Scientist: The target is HPr from Eubacteriales, a phosphocarrier protein of bacterial sugar uptake. Where does our nanobody sit on it?

Target: MKEFSVTVNSATGLHARPASQLVSEASKFKSDIKLNKGDVSVNGKSIMGVLGLGVLTGDTIRITAEGTDEHEAVNALEALFEAGL

Starting nanobody: QVQLVESGGGLVQAGGSLRLACIASGRTSSIIETAWFRQAPGKEREFVAAINTITGNTYYGESVKGRFTISRDNAKNTVYLQMNRLKPEDTAVYFCAALAPVPDPGGNPVEKVFWGQGTQVTVSS

Predicted structure:
């Protein structure tokens, strides 16, 4: 299992468009991907799941990937946030 | 535009089962993903389950995994939530929600979430 934490800098948090971008990237991988905010965990491949997490600007989330491509998944998702997500 | 109507809520004893239905009308062919959320008094709205219209993939919140099953009947534009082995902690208003694009006057679709009115589920001990 691989993981990273990120503070969301998007002016609107993870609303519909950023959520769709995140889910689209996560869906490229076979790994089980989860987004965690506090004690709440959602599947990172569900748009409605990600929206339901209620991530606002300034919130820190922990993203986990577990599977054969877990390293590639974390690298890709981390890069997505570094690019301005 | 998409309209959602929930049904099937009610009072049930712990250990029992209920089946909720979410009936969609309007531009239903554009729905990307349909989900159930729930909100207990004094608590934040919680994700329960979702089904993706394109892939058929299903997703569940950890507190309901293994007990609830989400499914879709495309012919009836209806998404179901089968709730088994109900616990008092499952007591909440259950909302159906759908993600769908709405045309923008500039021609670029904007994705929006459409909500139902909610249906009460009460699980007595």
């Amino acid at each position: 299992m691989k993981e990273f934490s990120v503070t969301v800098n998007s002016a609107t948090g993870l609303h519909a468009r950023p959520a769709s971008q995140l889910v689209s990237e996560a869906s490229k991988f076979k790994s089980d991907i989860k987004l965690n905010k506090g004690d709440v965990s959602v599947n990172g491949k569900s748009i409605m799941g990600v929206l339901g997490l209620g991530v606002l600007t300034g919130d820190t989330i922990r993203i986990t990937a577990e599977g054969t491509d877990e390293h590639e998944a974390v690298n890709a998702l981390e890069a997505l946030f570094e690019a301005g997500l | 535009q998409v309209q959602l109507v929930e049904s099937g809520g009610g009072l049930v004893q712990a250990g029992g089962s209920l089946r909720l239905a979410c009936i969609a009308s309007g531009r239903t062919s554009s729905i990307i993903e349909t989900a159930w959320f729930r909100q207990a008094p004094g608590k934040e709205r919680e994700f329960v389950a979702a089904i993706n219209t394109i892939t058929g993939n299903t997703y569940y919140g950890e507190s309901v995994k293994g007990r609830f099953t989400i499914s879709r009947d495309n012919a009836k534009n209806t998404v179901y939530l089968q709730m088994n082995r109900l616990k008092p902690e499952d007591t909440a208003v259950y909302f159906c929600a759908a993600l769908a694009p709405v045309p923008d006057p500039g021609g670029n679709p904007v994705e929006k979430v459409f909500w139902g009115q909610g249906t009460q589920v009460t699980v007595s001990s």

Colleague: Mainly on the target's stretch from Asn43 to Gly52, where a loop enters a helix. Numbering is sequential along each chain, not by an antibody scheme. All structures and effects on binding here are computed, not measured.

Scientist: The first candidate has phenylalanine in place of Tyr59 in the binder's CDR2 and valine in place of Leu99 in CDR3. Which way does affinity shift?

Colleague: Upward, by prediction, so both edits stay. Phe59 still lies against target Asn43, Lys45 and Ser46, but lacks the hydroxyl that bonded to the Lys45 backbone. Val99 touches target Met48 as well as Ile47, and binder Glu111 gains packing on target Ser20. Neither edit can be credited alone.

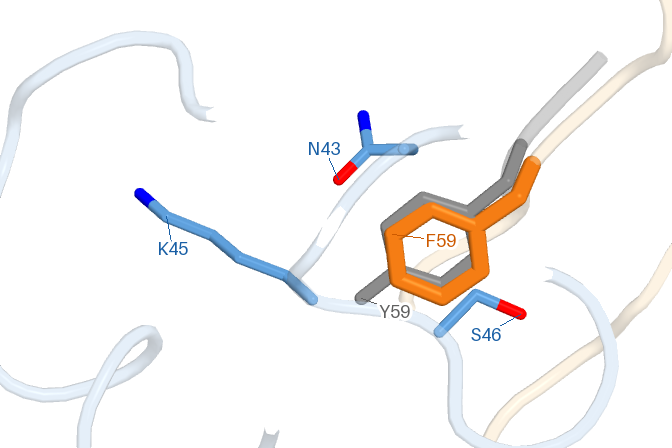
Phenylalanine in place of Tyr59 beside Asn43, Lys45 and Ser46, with the old side chain gray, the new orange and target residues blue. Only one of the repeated predictions is pictured each time, with dashes for its possible hydrogen bonds; the discussion ignores those that don't recur across predictions.

Scientist: Do histidine in place of Glu33, in CDR1, and leucine in place of Val99 leave binding intact?

Colleague: No, predicted binding suffers badly, and no reliable pose emerges. Glu33 hydrogen-bonded to target Ser46 and the backbone of Ile47 and Met48. Histidine probably cannot copy that carboxylate's grip, though leucine may contribute.

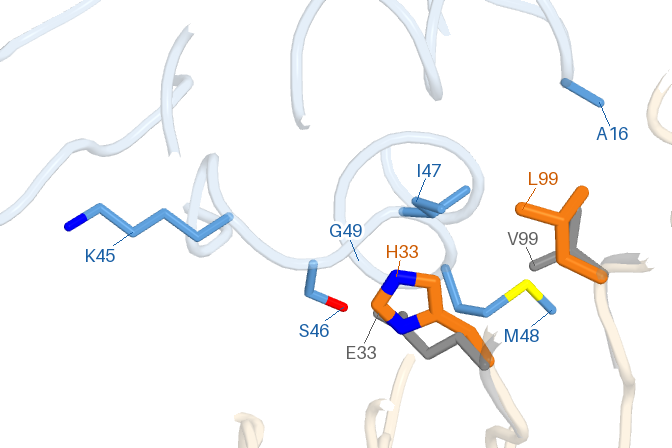
Histidine at 33 and leucine at 99, overlaid on the earlier pose near target Ser46, Ile47 and Met48.

Scientist: Good or bad for binding: tyrosine in place of Ala50 and serine in place of Phe59, both in CDR2?

Colleague: Very bad, the prediction says, with no dependable placement. Ala50 only grazed target Ser46 and Met48, so a ring there may crowd them, while serine gives up the broad face of Phe59.

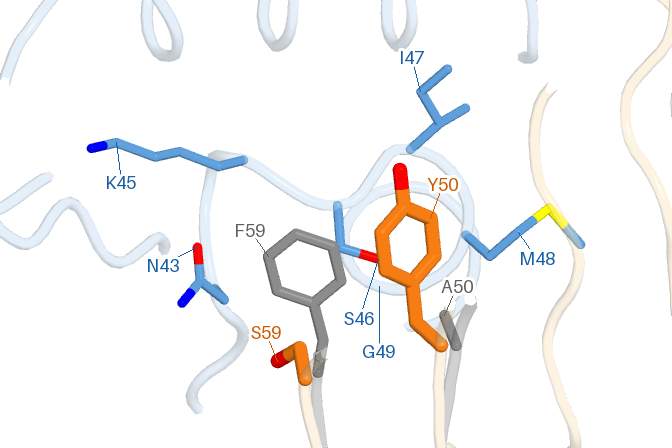
Tyrosine at 50 and serine at 59, overlaid on the earlier pose near target Asn43, Ser46 and Met48.

Scientist: Is a candidate with tryptophan in place of Ala97, in CDR3, predicted to bind more strongly?

Colleague: No, far more weakly, and its pose is uncertain. Ala97 just brushed target Met48, and I infer that there is no room for an indole.

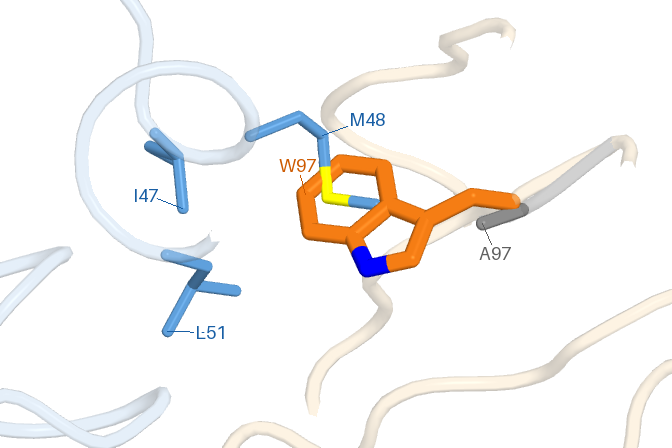
Tryptophan at 97, overlaid on the earlier pose near target Ile47, Met48 and Leu51.

Scientist: With serine in place of Pro101, in CDR3, would the binder hold on more firmly?

Colleague: Yes, more firmly in the model, making this the best design so far. Neither residue keeps steady contact with the target, and binder Glu111 loses its hydrogen bond to target Ser20, so contacts don't explain the gain.

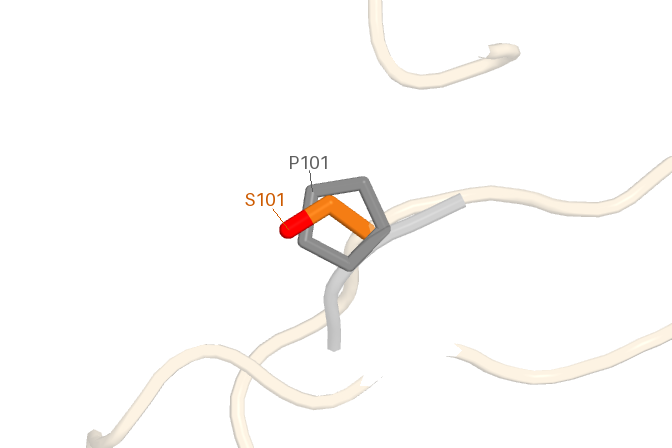
Serine in place of Pro101, with no target residue close enough to draw.

Scientist: Predict the shift with tyrosine in place of Phe59, leucine in place of Val99 and arginine in place of Pro103, in CDR3.

Colleague: Steeply downward; affinity likely drops. Tyr59 regains its bond to the target's Lys45 backbone, Leu99 covers the same residues as valine, and position 103 still has no lasting contact. Binder Val113 picks up target Met48, while Glu111 leaves target Ser20. None of this identifies a culprit.

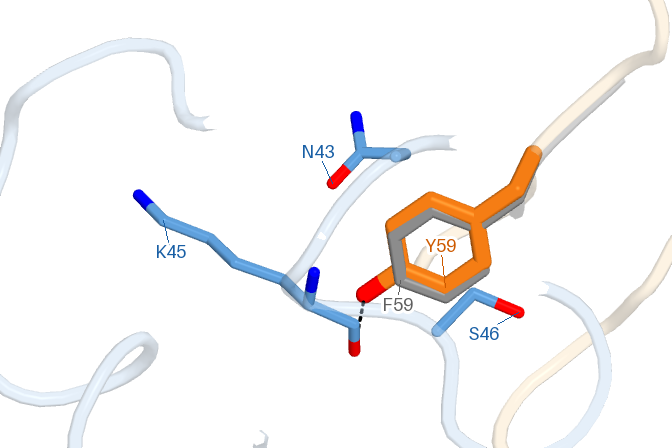
Tyrosine in place of Phe59 beside target Asn43, Lys45 and Ser46.

Scientist: Does binding survive valine in place of Ala35, in CDR1, and isoleucine in place of Glu111, in CDR3?

Colleague: It is predicted to be severely impaired, with no trustworthy pose. Ala35 rested against target Met48, and Glu111 against target Ala16 and Ser20. Valine's branches may crowd the methionine, but the edits can't be separated.

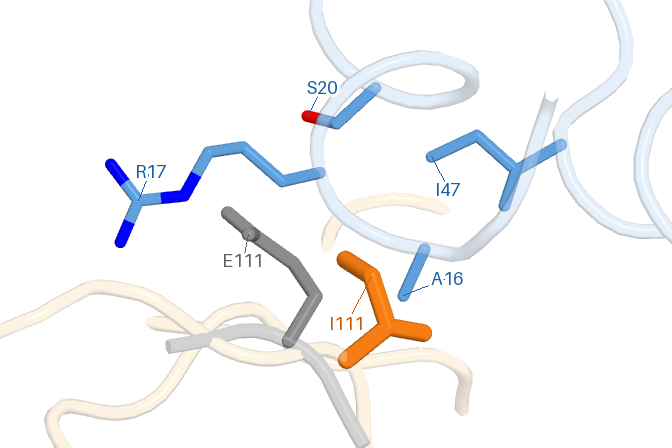
Isoleucine in place of Glu111 near target Ala16, Arg17, Ser20 and Ile47.

Scientist: Good or bad: threonine in place of Val99?

Colleague: Bad, by a wide computed margin. Threonine keeps contact with target Met48 but loses Ile47. It has nearly valine's shape, which suggests that a hydroxyl is unwelcome against this greasy pair.

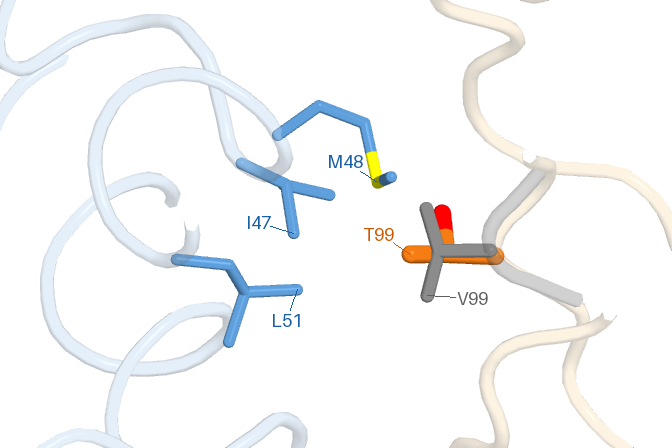
Threonine in place of Val99 near target Ile47, Met48 and Leu51.

Scientist: Is binding predicted to strengthen with threonine in place of Phe59 and aspartate in place of Ala97?

Colleague: No, it appears far weaker, and the model finds no convincing arrangement. Threonine removes the ring that covered the target's loop, and aspartate puts a charge beside nonpolar Met48. Either could be costly.

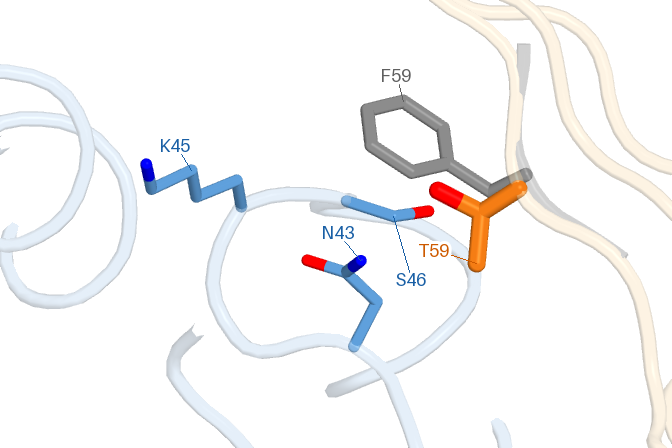
Threonine in place of Phe59, overlaid on the earlier pose near target Asn43, Lys45 and Ser46.

Scientist: Would glycine in place of Val99 give a firmer hold?

Colleague: No, a much looser one is expected. Glycine loses target Ile47 and hardly reaches Met48. Together with threonine, this argues for a nonpolar side chain able to meet both.

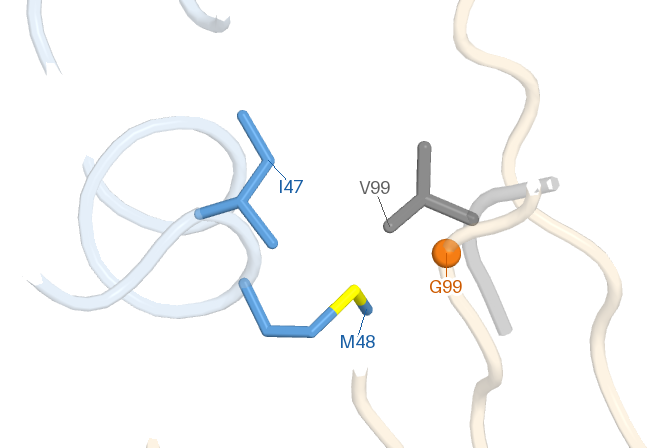
Glycine in place of Val99 near target Ile47 and Met48.

Scientist: Which way does affinity move with proline in place of Glu33 and glutamine in place of Ala35?

Colleague: Far downward in the prediction, with no settled pose. Proline cannot supply the glutamate's hydrogen bonds, and glutamine brings polar bulk to where alanine met target Met48. Their separate effects are unknown.

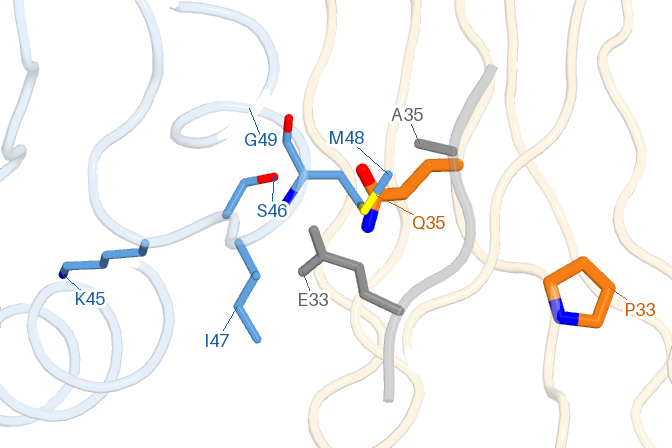
Proline at 33 and glutamine at 35, overlaid on the earlier pose near target Ser46, Ile47 and Met48.

Scientist: Does glycine in place of Ala98, in CDR3, leave binding intact?

Colleague: Yes, predicted binding is essentially untouched, and the best design so far keeps its alanine. Both residues merely skim target Met48, so the methyl seems to matter little. Binder Glu111 gains a salt bridge to target Arg17 without evident net benefit.

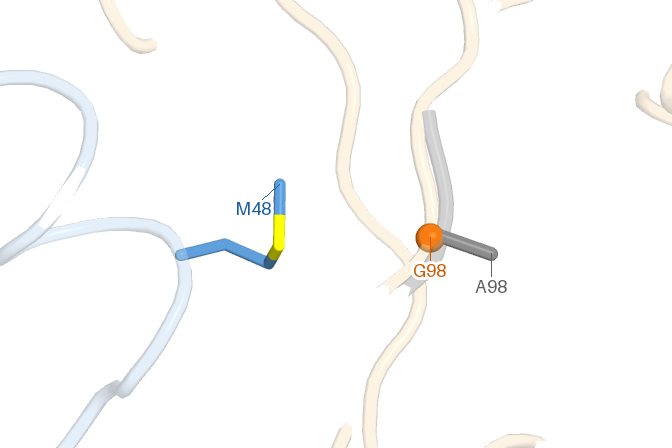
Glycine in place of Ala98 near target Met48.

Scientist: Good or bad: tyrosine in place of Phe59, with serine in place of Asp104 and proline in place of Glu111 in CDR3?

Colleague: Good, as modelled, and all three carry forward. Tyr59 again bonds to the target's Lys45 backbone. Pro111 lies against target Ala16 and Arg17, where glutamate met Ala16 and Ser20. Position 104 has no steady contact either way. Tyrosine also appeared in a much poorer candidate, so the credit belongs to the combination.

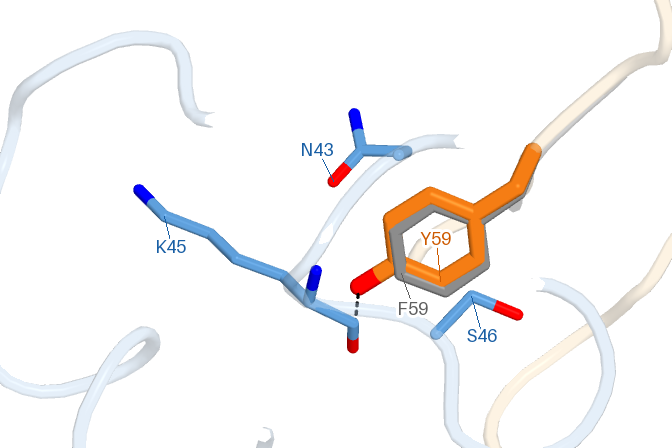
Tyrosine in place of Phe59 beside target Asn43, Lys45 and Ser46.

Scientist: Is stronger binding predicted with leucine in place of Ala97, threonine in place of Ala98 and alanine in place of Val110, all in CDR3?

Colleague: No, much weaker, with the pose left unresolved. Both alanines lightly touched target Met48, as Val110 did target Arg17. Crowding at 97 would fit the tryptophan result, but isn't isolated here.

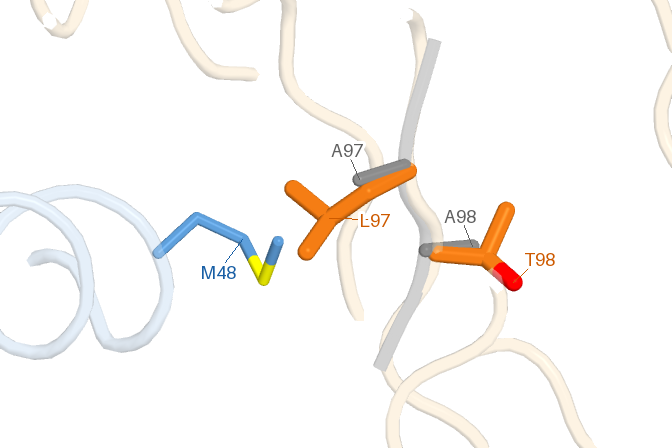
Leucine at 97 and threonine at 98, overlaid on the earlier pose near target Met48.

Scientist: Would the binder grip more firmly with leucine in place of Ala50?

Colleague: No, far less firmly by prediction, and without a credible pose. This edit stands alone, so alanine's faint contact with target Ser46 and Met48 probably marks a gap too narrow for leucine, or for the earlier tyrosine.

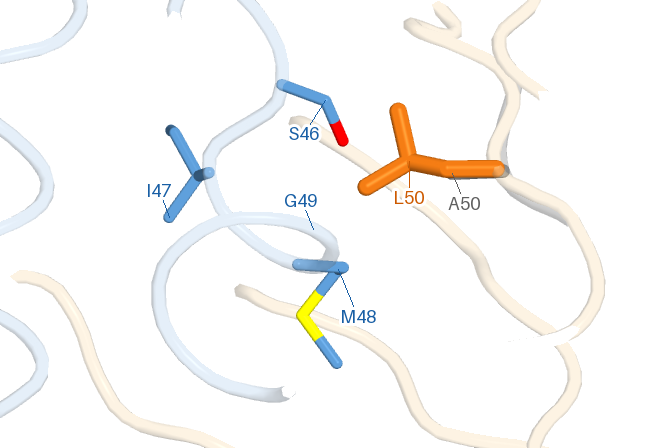
Leucine at 50, overlaid on the earlier pose near target Ser46, Ile47, Met48 and Gly49.

Scientist: Predict the direction for proline in place of Tyr59.

Colleague: Sharply downward; affinity likely falls. Proline touches only target Asn43, losing Lys45, Ser46 and the hydrogen bond. It may also distort the binder's backbone. Like serine and threonine, it lacks the aromatic ring's reach.

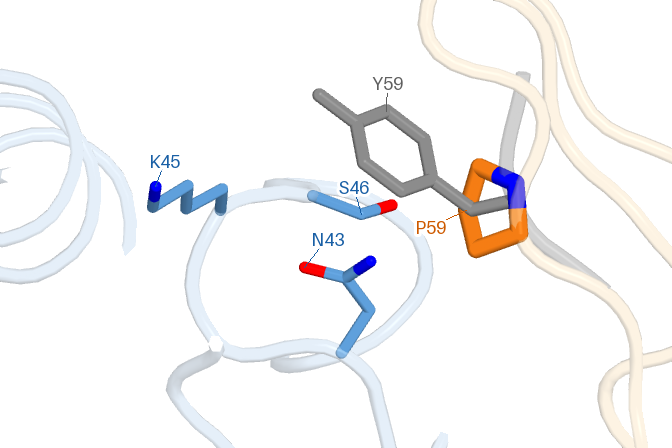
Proline in place of Tyr59 near target Asn43, Lys45 and Ser46.

Scientist: Which design is best overall?

Colleague: The one with valine in place of Leu99, serine in place of both Pro101 and Asp104, and proline in place of Glu111, with Tyr59 restored. It is predicted to bind far better than the start, with a confidently modelled interface.

Final nanobody: QVQLVESGGGLVQAGGSLRLACIASGRTSSIIETAWFRQAPGKEREFVAAINTITGNTYYGESVKGRFTISRDNAKNTVYLQMNRLKPEDTAVYFCAAVASVPSPGGNPVPKVFWGQGTQVTVSS

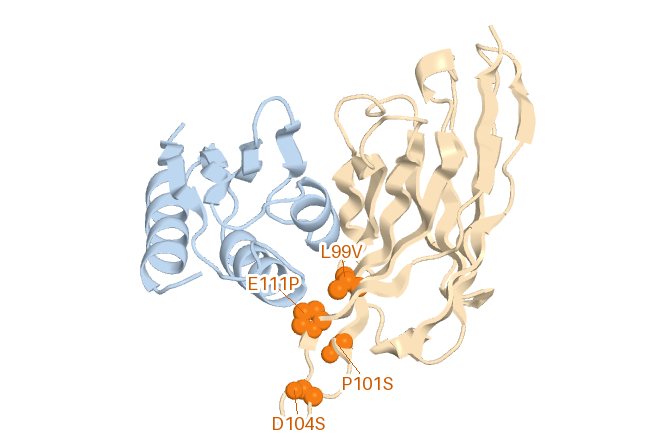
The final complex, with the target pale blue, the binder pale orange and side chains differing from the start as orange spheres.

Scientist: So what does this target want from a binder?

Colleague: The predictions favor a snug, nonpolar pocket for target Met48, lined by binder Ala35, Val99 and the unedited framework residues Phe37 and Phe47. They favor keeping Glu33 for hydrogen bonds to target Ser46 and the Ile47 and Met48 backbone, though it was never edited alone. Position 59 suits an aromatic ring, tyrosine or phenylalanine, across the target's loop, and 99 a compact hydrophobe reaching target Ile47. Serine is favored at 101 for unclear reasons, and proline at 111 fits against target Ala16 and Arg17. Avoid bulk at 50 and 97, and probably at 35, along with threonine or glycine at 99 and small residues at 59.